Researcher: The target is UPF0125 protein ACG97_02775 from Pseudomonadota.

Target sequence: MTDRLQLEVAYARPERQLIVKLSLPAGTTAREAVLQSGIASEFADIDPAQLKLGIFGKAVPAEHVLRDRDRVEIYRPLQADPKEVRRRRAEAGKAE

Starting minibinder: GEKIIIEIFKNIAKFNKKILKKVTKILAKFIKENGLKVFLAVLKSVYKEAADMFKDFLKDYEDYSEKELEQQVEQALLLFKLRLQ

Predicted structure:
């Protein structure tokens, strides 16, 4: 009986994709897997203080406890453009 | 319409960066014009796993700017492509 999880941590941009494979103890969270992988140091646009994570395309909290063979996916944060936010609010108010 | 979505997802594993950018814009436009439900229905006919992923990525798509929608579509495409490898 093994208590270690075989995990992957993935981040992808059009020019660069990285999958890091990890063997970590049962009970490991998504945040812990991302930190242990070192993947955040490979991409300047990953902010380890504001991780947005998912598993197989479903968003999970960073404290989500992982299962064997999970792939933790790091999501790029939405870029809030002030001009687009103001336009979107104007459009939403018009539809109401 | 619908046929182009099917063709895109049947060939997604082969797409390079340039094609992925073009496909991203096509899908984002389709979703904007037809809605997420129509897109997901077409996608389920080809890849249920992709439909589940896109559903979660795009559930709030009505709040997205055009740039934000394209970013989310691009990210979902890239992550799904990695799943096929």

Modeller: All structures and outcomes here come from comparing computed models of the complex, not from measurements.

Researcher: What do the binder substitutions Val42→Thr in helix 3 and Glu62→Lys in helix 4 do?

Modeller: This variant is predicted to bind more tightly and becomes the baseline. Neither position touches the target consistently, before or after. Binder Gln71 gains contact with target Gln79, but the contacts offer no direct explanation.

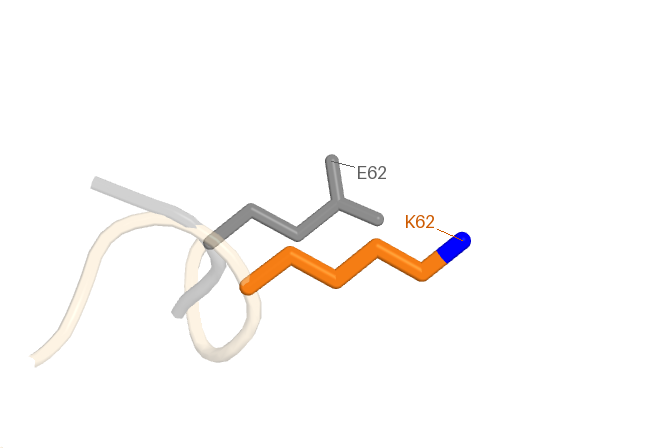
Glu62→Lys, with the old side chain gray and the new orange; target residues, blue in close-ups, are too distant to appear. Dashes in these pictures mark polar contacts in a single prediction; the text follows the consensus of the predictions, so the two can differ.

Researcher: And Leu79→Phe in helix 5?

Modeller: It is expected to be a stronger binder, so Phe79 carries forward. Leucine rests against target Glu73 and Tyr75; phenylalanine keeps both and adds target Ala10, Tyr11 and Ala12. The larger ring probably covers these strands more fully.

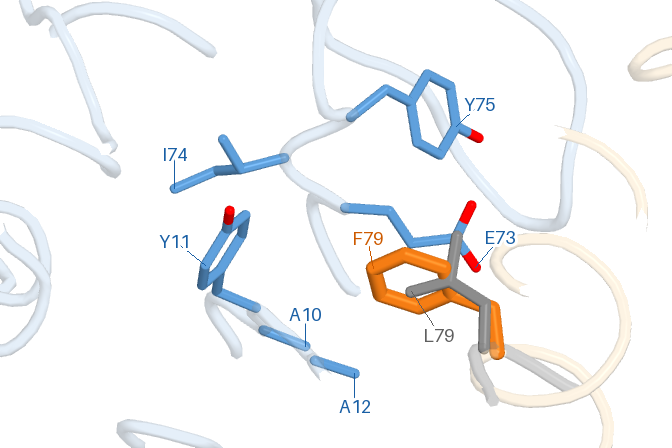
Leu79→Phe with target Ala10, Tyr11, Ala12, Glu73 and Tyr75.

Researcher: What about Asp63→Lys in helix 4?

Modeller: Predicted binding is about the same, and the baseline stays. Neither side chain holds a contact with the target, which may be why reversing the charge matters little.

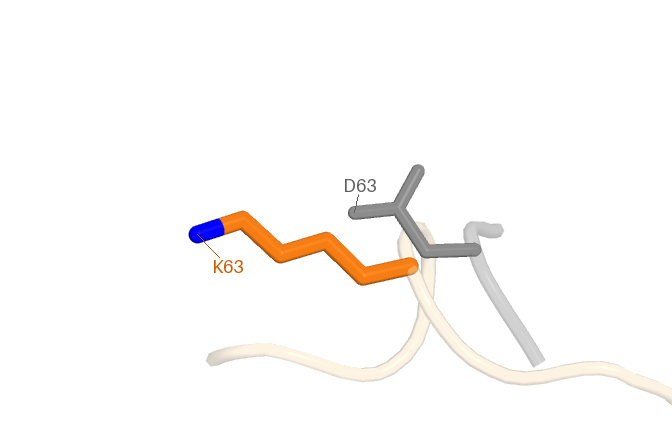
Asp63→Lys, with no target residue near enough to show.

Researcher: How does Ala76→Arg in helix 5 fare?

Modeller: It is predicted to bind far more weakly. Alanine has no lasting contact, whereas arginine reaches target Tyr75. The binder shifts, its Lys17 leaving target Pro14 and Glu15, and its Met53 leaving target Phe56. The long side chain seems hard to accommodate.

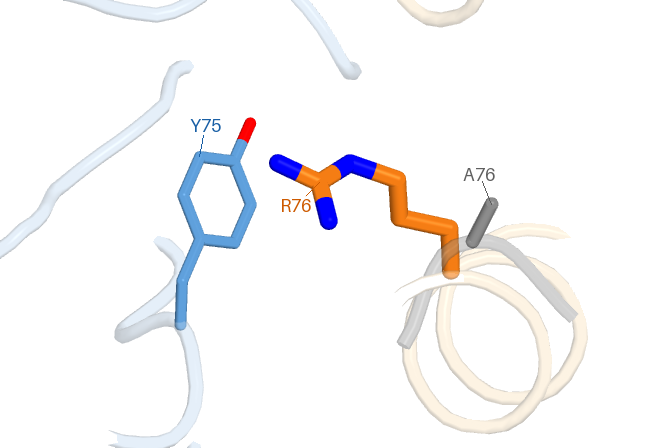
Ala76→Arg beside target Tyr75.

Researcher: Suppose Lys21→Tyr in helix 2 comes with Phe79→Asn?

Modeller: That is expected to be a much weaker binder. Tyrosine sits more fully against target Pro14, but asparagine only grazes target Glu73 and Tyr75 and loses target Ala10 through Ala12. Losing the ring is the likely cause, though the substitutions are not separated.

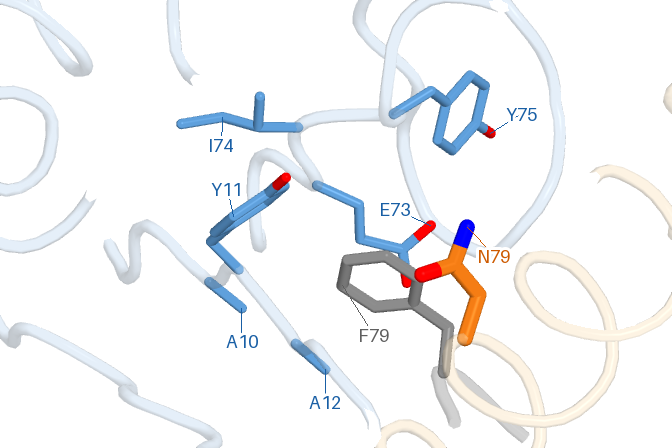
Phe79→Asn with target Ala10, Tyr11, Ala12, Glu73 and Tyr75.

Researcher: What of Lys67→His with Leu82→Tyr, both in helix 5?

Modeller: The pair is predicted to bind much more weakly. Histidine makes firmer contact with target Asp81. Tyrosine reaches target Ala12 and hydrogen-bonds to target Gln17, but gives up leucine's contact with target Ile19 and its backbone hydrogen bond to target Arg71. Leucine may fit better, although either substitution could be responsible.

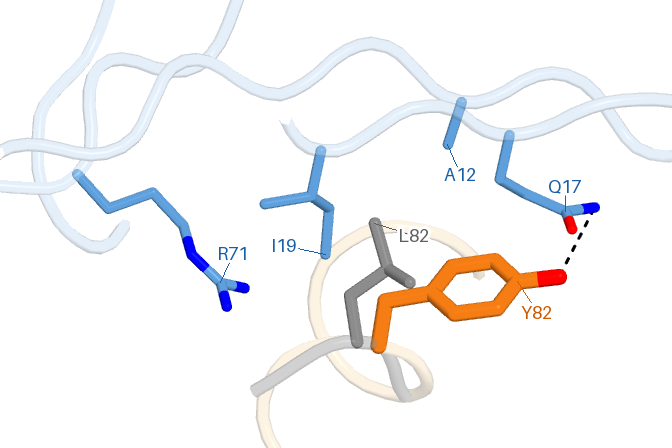
Leu82→Tyr with target Ala12, Gln17, Ile19 and Arg71.

Researcher: And the binder's Leu78→Phe, in the same helix?

Modeller: A far weaker binder is expected. Leucine lies against target Ala12, Arg13 and Pro14; phenylalanine meets only target Ala12 and Gln17. The binder moves, and its Lys17 and Met53 lose contacts, suggesting the ring is too bulky here.

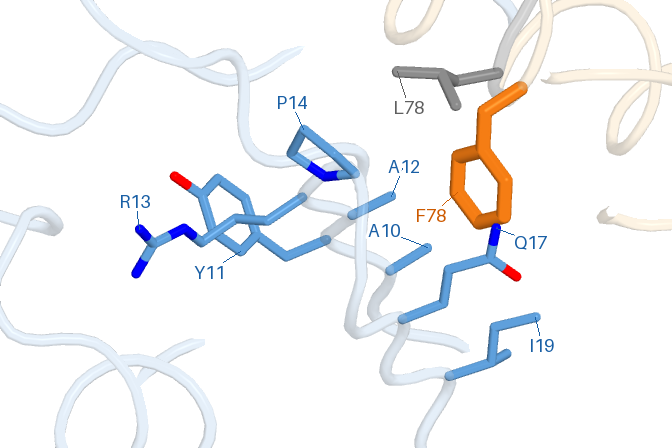
Binder Leu78→Phe with target Ala12, Arg13, Pro14 and Gln17.

Researcher: What happens with Gln71→Met and Gln75→Asn in helix 5?

Modeller: This variant is predicted to bind more weakly. Binder Gln71 hydrogen-bonds to the backbone of target Arg76, Pro77 and Gln79; methionine keeps only the contact with target Leu78. Asparagine still hydrogen-bonds to target Arg76, but loses glutamine's backbone bond there and its packing against target Tyr75 and Arg76. This loop seems to suit long amide side chains.

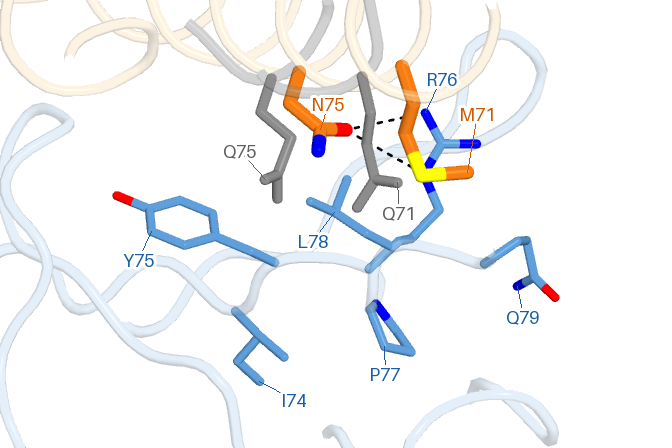
Gln71→Met and Gln75→Asn with target Ile74 through Gln79.

Researcher: How about Glu68→Arg with Glu74→Asp, also in helix 5?

Modeller: It is expected to be a far weaker binder. In the baseline, binder Glu68 touches target Leu78, while binder Glu74 meets target Pro14 and forms a salt bridge with target Arg76. The variant cannot be placed reliably, so its contacts are unknown. A shorter acid or added positive charge could each disturb that pairing.

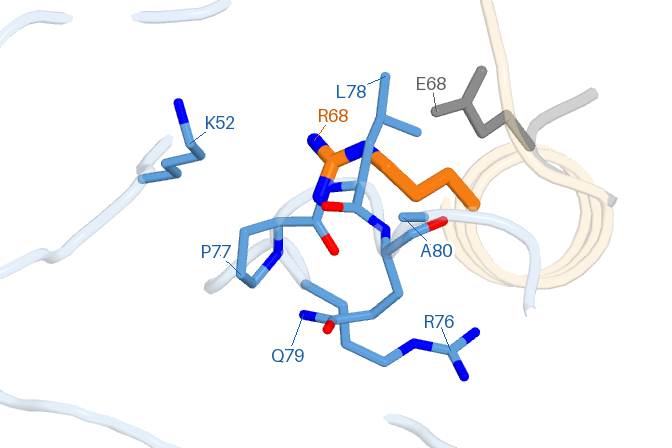
Glu68→Arg, overlaid on the baseline pose, with target Lys52 and Arg76 through Ala80.

Researcher: What does Phe57→Met in helix 4 do?

Modeller: Predicted binding is essentially unchanged, so the baseline keeps Phe57. Both residues lie against target Gly57 and Tyr75. Another hydrophobic side chain can apparently serve, despite some contacts lost elsewhere.

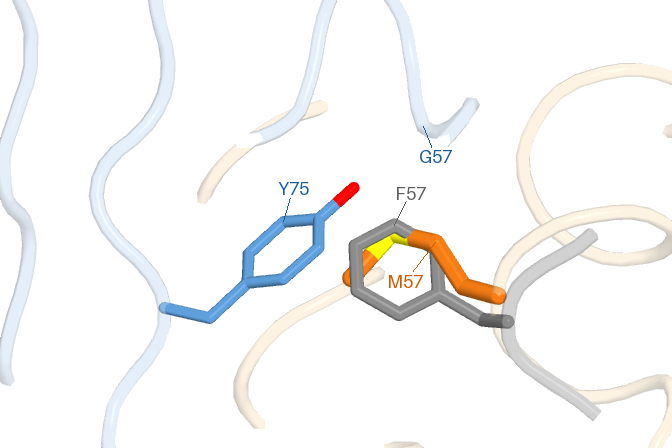
Phe57→Met with target Gly57 and Tyr75.

Researcher: And Lys17→Val in helix 2 with Arg83→Tyr in helix 5?

Modeller: The variant is predicted to bind more tightly, and both substitutions join the baseline. The partners stay the same: target Pro14 and Glu15 for position 17, and target Phe56 for position 83. Valine may suit the nonpolar proline, and tyrosine the aromatic ring, but neither can be credited alone.

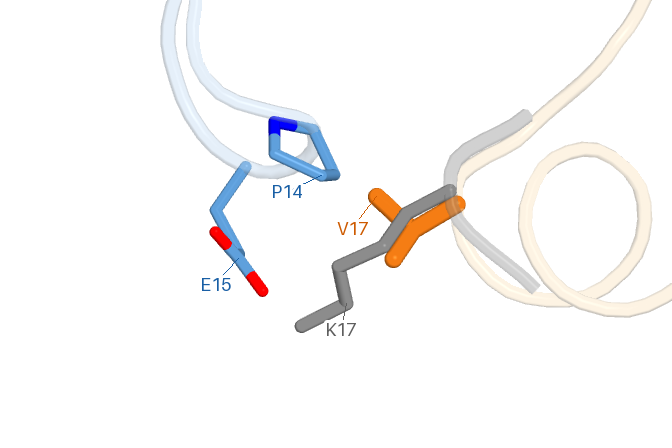
Lys17→Val with target Pro14 and Glu15.

Researcher: What does Ala76→Arg do on this baseline?

Modeller: A weaker binder is expected. Unlike alanine, arginine touches target Tyr75 and forms a salt bridge with target Glu73. However, binder Leu20 loses target Pro14, and binder Asp56 loses target Gly57. The bulk may cost more than the charge pair returns.

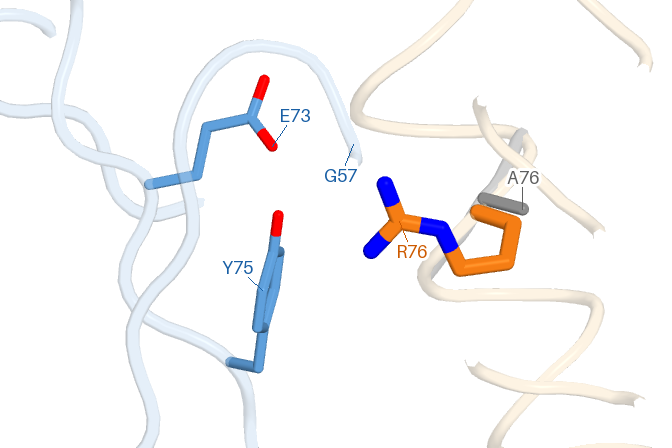
Ala76→Arg with target Gly57, Glu73 and Tyr75.

Researcher: How do Lys21→Arg and Tyr83→Asp fare together?

Modeller: That variant is predicted to bind far more weakly. Arginine keeps lysine's salt bridge with target Glu15 but loses target Pro14. Aspartate trades contact with target Phe56 for a salt bridge with target Arg71, which loses its hydrogen bond to the backbone of binder Leu82. The new charge pair apparently cannot make up for these losses.

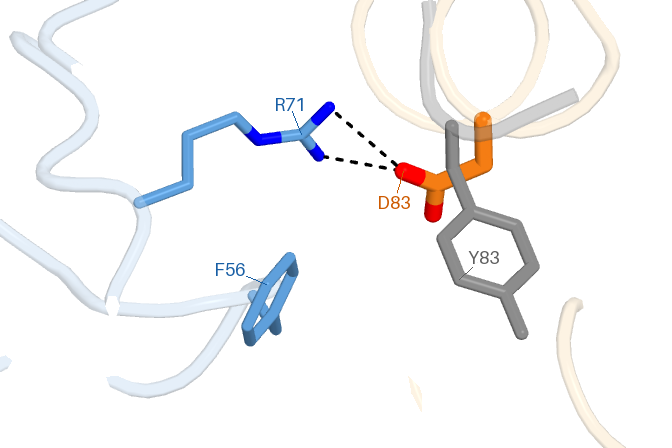
Tyr83→Asp with target Phe56 and Arg71.

Researcher: What about Leu20→Phe in helix 2 with Glu49→Phe in helix 4?

Modeller: This is expected to be a much weaker binder. Beforehand, binder Leu20 touches target Pro14 and binder Glu49 touches target Phe56. The variant has no dependable modelled placement, so crowding by the rings is only a guess.

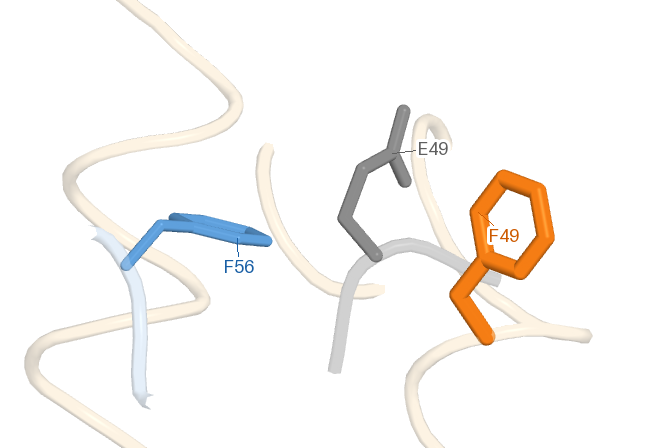
Glu49→Phe, overlaid on the baseline pose, with target Phe56.

Researcher: And Gln71→Arg with Gln75→Asn?

Modeller: It is predicted to bind much more weakly. The new arginine lies along the target loop but keeps a backbone hydrogen bond only to target Pro77, and probably repels nearby target Arg76. Asparagine again loses glutamine's packing and backbone bond, so both substitutions may contribute.

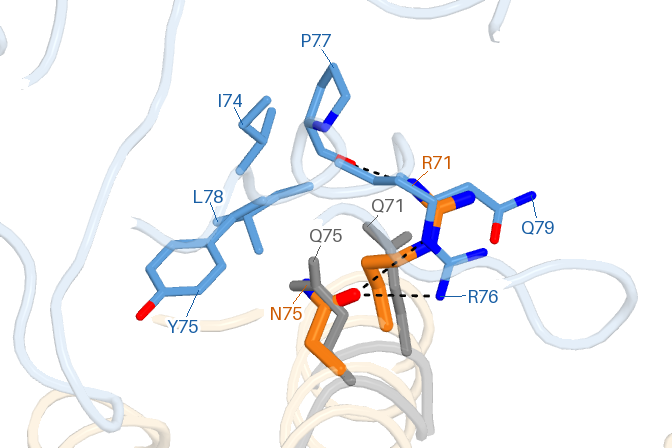
Gln71→Arg and Gln75→Asn with target Ile74 through Gln79.

Researcher: What comes of Met53→Gln with Phe57→Tyr in helix 4?

Modeller: A far weaker binder is expected. Glutamine still touches target Phe56, and tyrosine keeps target Gly57 and Tyr75 while adding a hydrogen bond to target Glu73. Yet binder Leu20, Gln75 and Phe79 lose packing against target Pro14, Arg76 and Ala12, respectively. Added polarity here may unsettle the wider fit.

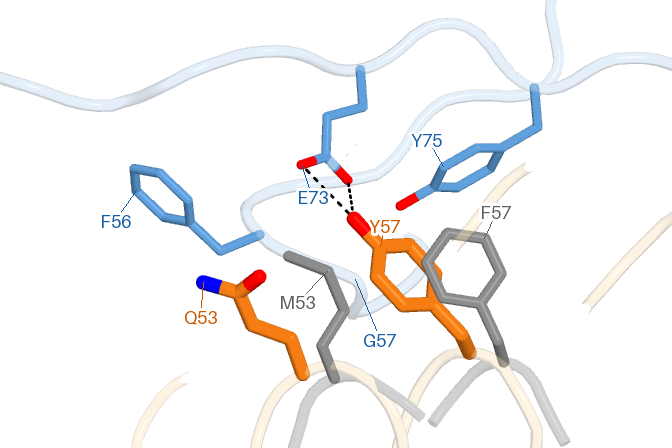
Met53→Gln and Phe57→Tyr with target Phe56, Gly57, Glu73 and Tyr75.

Researcher: And Asp56→Glu in helix 4 with Lys81→Arg in helix 5?

Modeller: This variant is predicted to bind more tightly and becomes the baseline. Glutamate keeps aspartate's contacts with target Gly57 and Lys58, while arginine brushes target Gln17 where lysine had no regular partner. Longer reach may help, but these small differences do not clearly explain the gain.

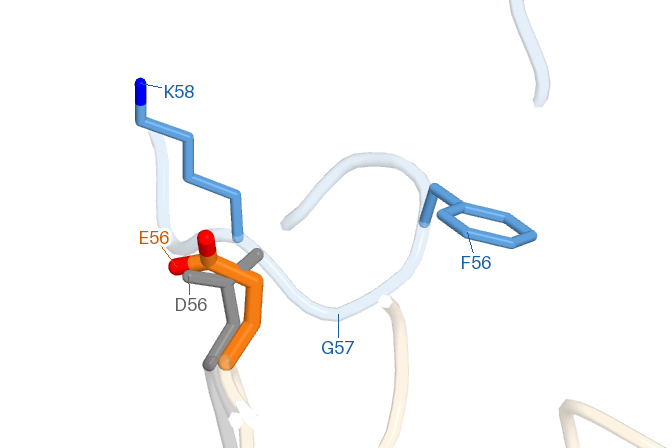
Asp56→Glu with target Phe56, Gly57 and Lys58.

Researcher: Which design is best overall?

Modeller: That baseline, carrying Lys17→Val, Val42→Thr, Asp56→Glu, Glu62→Lys, Leu79→Phe, Lys81→Arg and Arg83→Tyr. It is expected to be a far stronger binder than the starting design, and its interface is modelled with confidence.

Final sequence: GEKIIIEIFKNIAKFNVKILKKVTKILAKFIKENGLKVFLATLKSVYKEAADMFKEFLKDYKDYSEKELEQQVEQALLFFRLYLQ

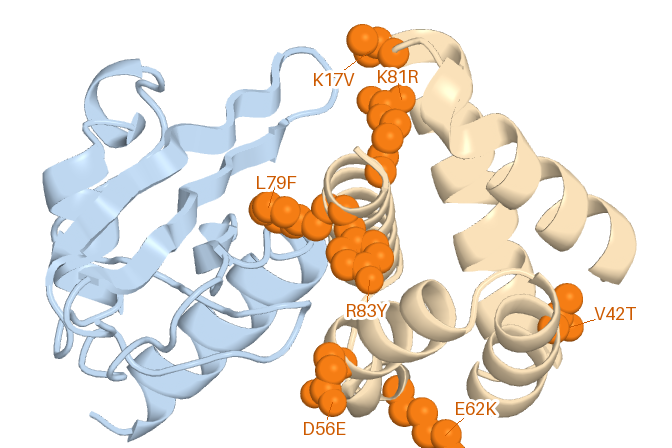
The final complex, with the target pale blue, the binder pale orange and side chains that differ from the start as orange spheres.

Researcher: So what does this target want from a binder?

Modeller: The predictions favor an interface centered on binder helix 5. On its polar stretch, Gln71 and Gln75 hydrogen-bond to the backbone of the target's Arg76 to Gln79 loop, and binder Glu74 pairs with target Arg76. Its nonpolar stretch covers the target strands, with phenylalanine at binder position 79 and leucines at 78 and 82.

Around that core, they favor largely nonpolar side chains: binder Val17 and Leu20 at target Pro14, binder Met53 and Tyr83 at target Phe56, and phenylalanine or methionine at binder position 57 against target Tyr75. Binder Glu56 places an acid beside target Lys58. Many of these preferences rest on paired substitutions and remain tentative.

The predictions disfavor arginine at binder position 76, phenylalanine at 78, replacing the glutamines at 71 and 75 together, and gaining a salt bridge or hydrogen bond at the expense of existing packing.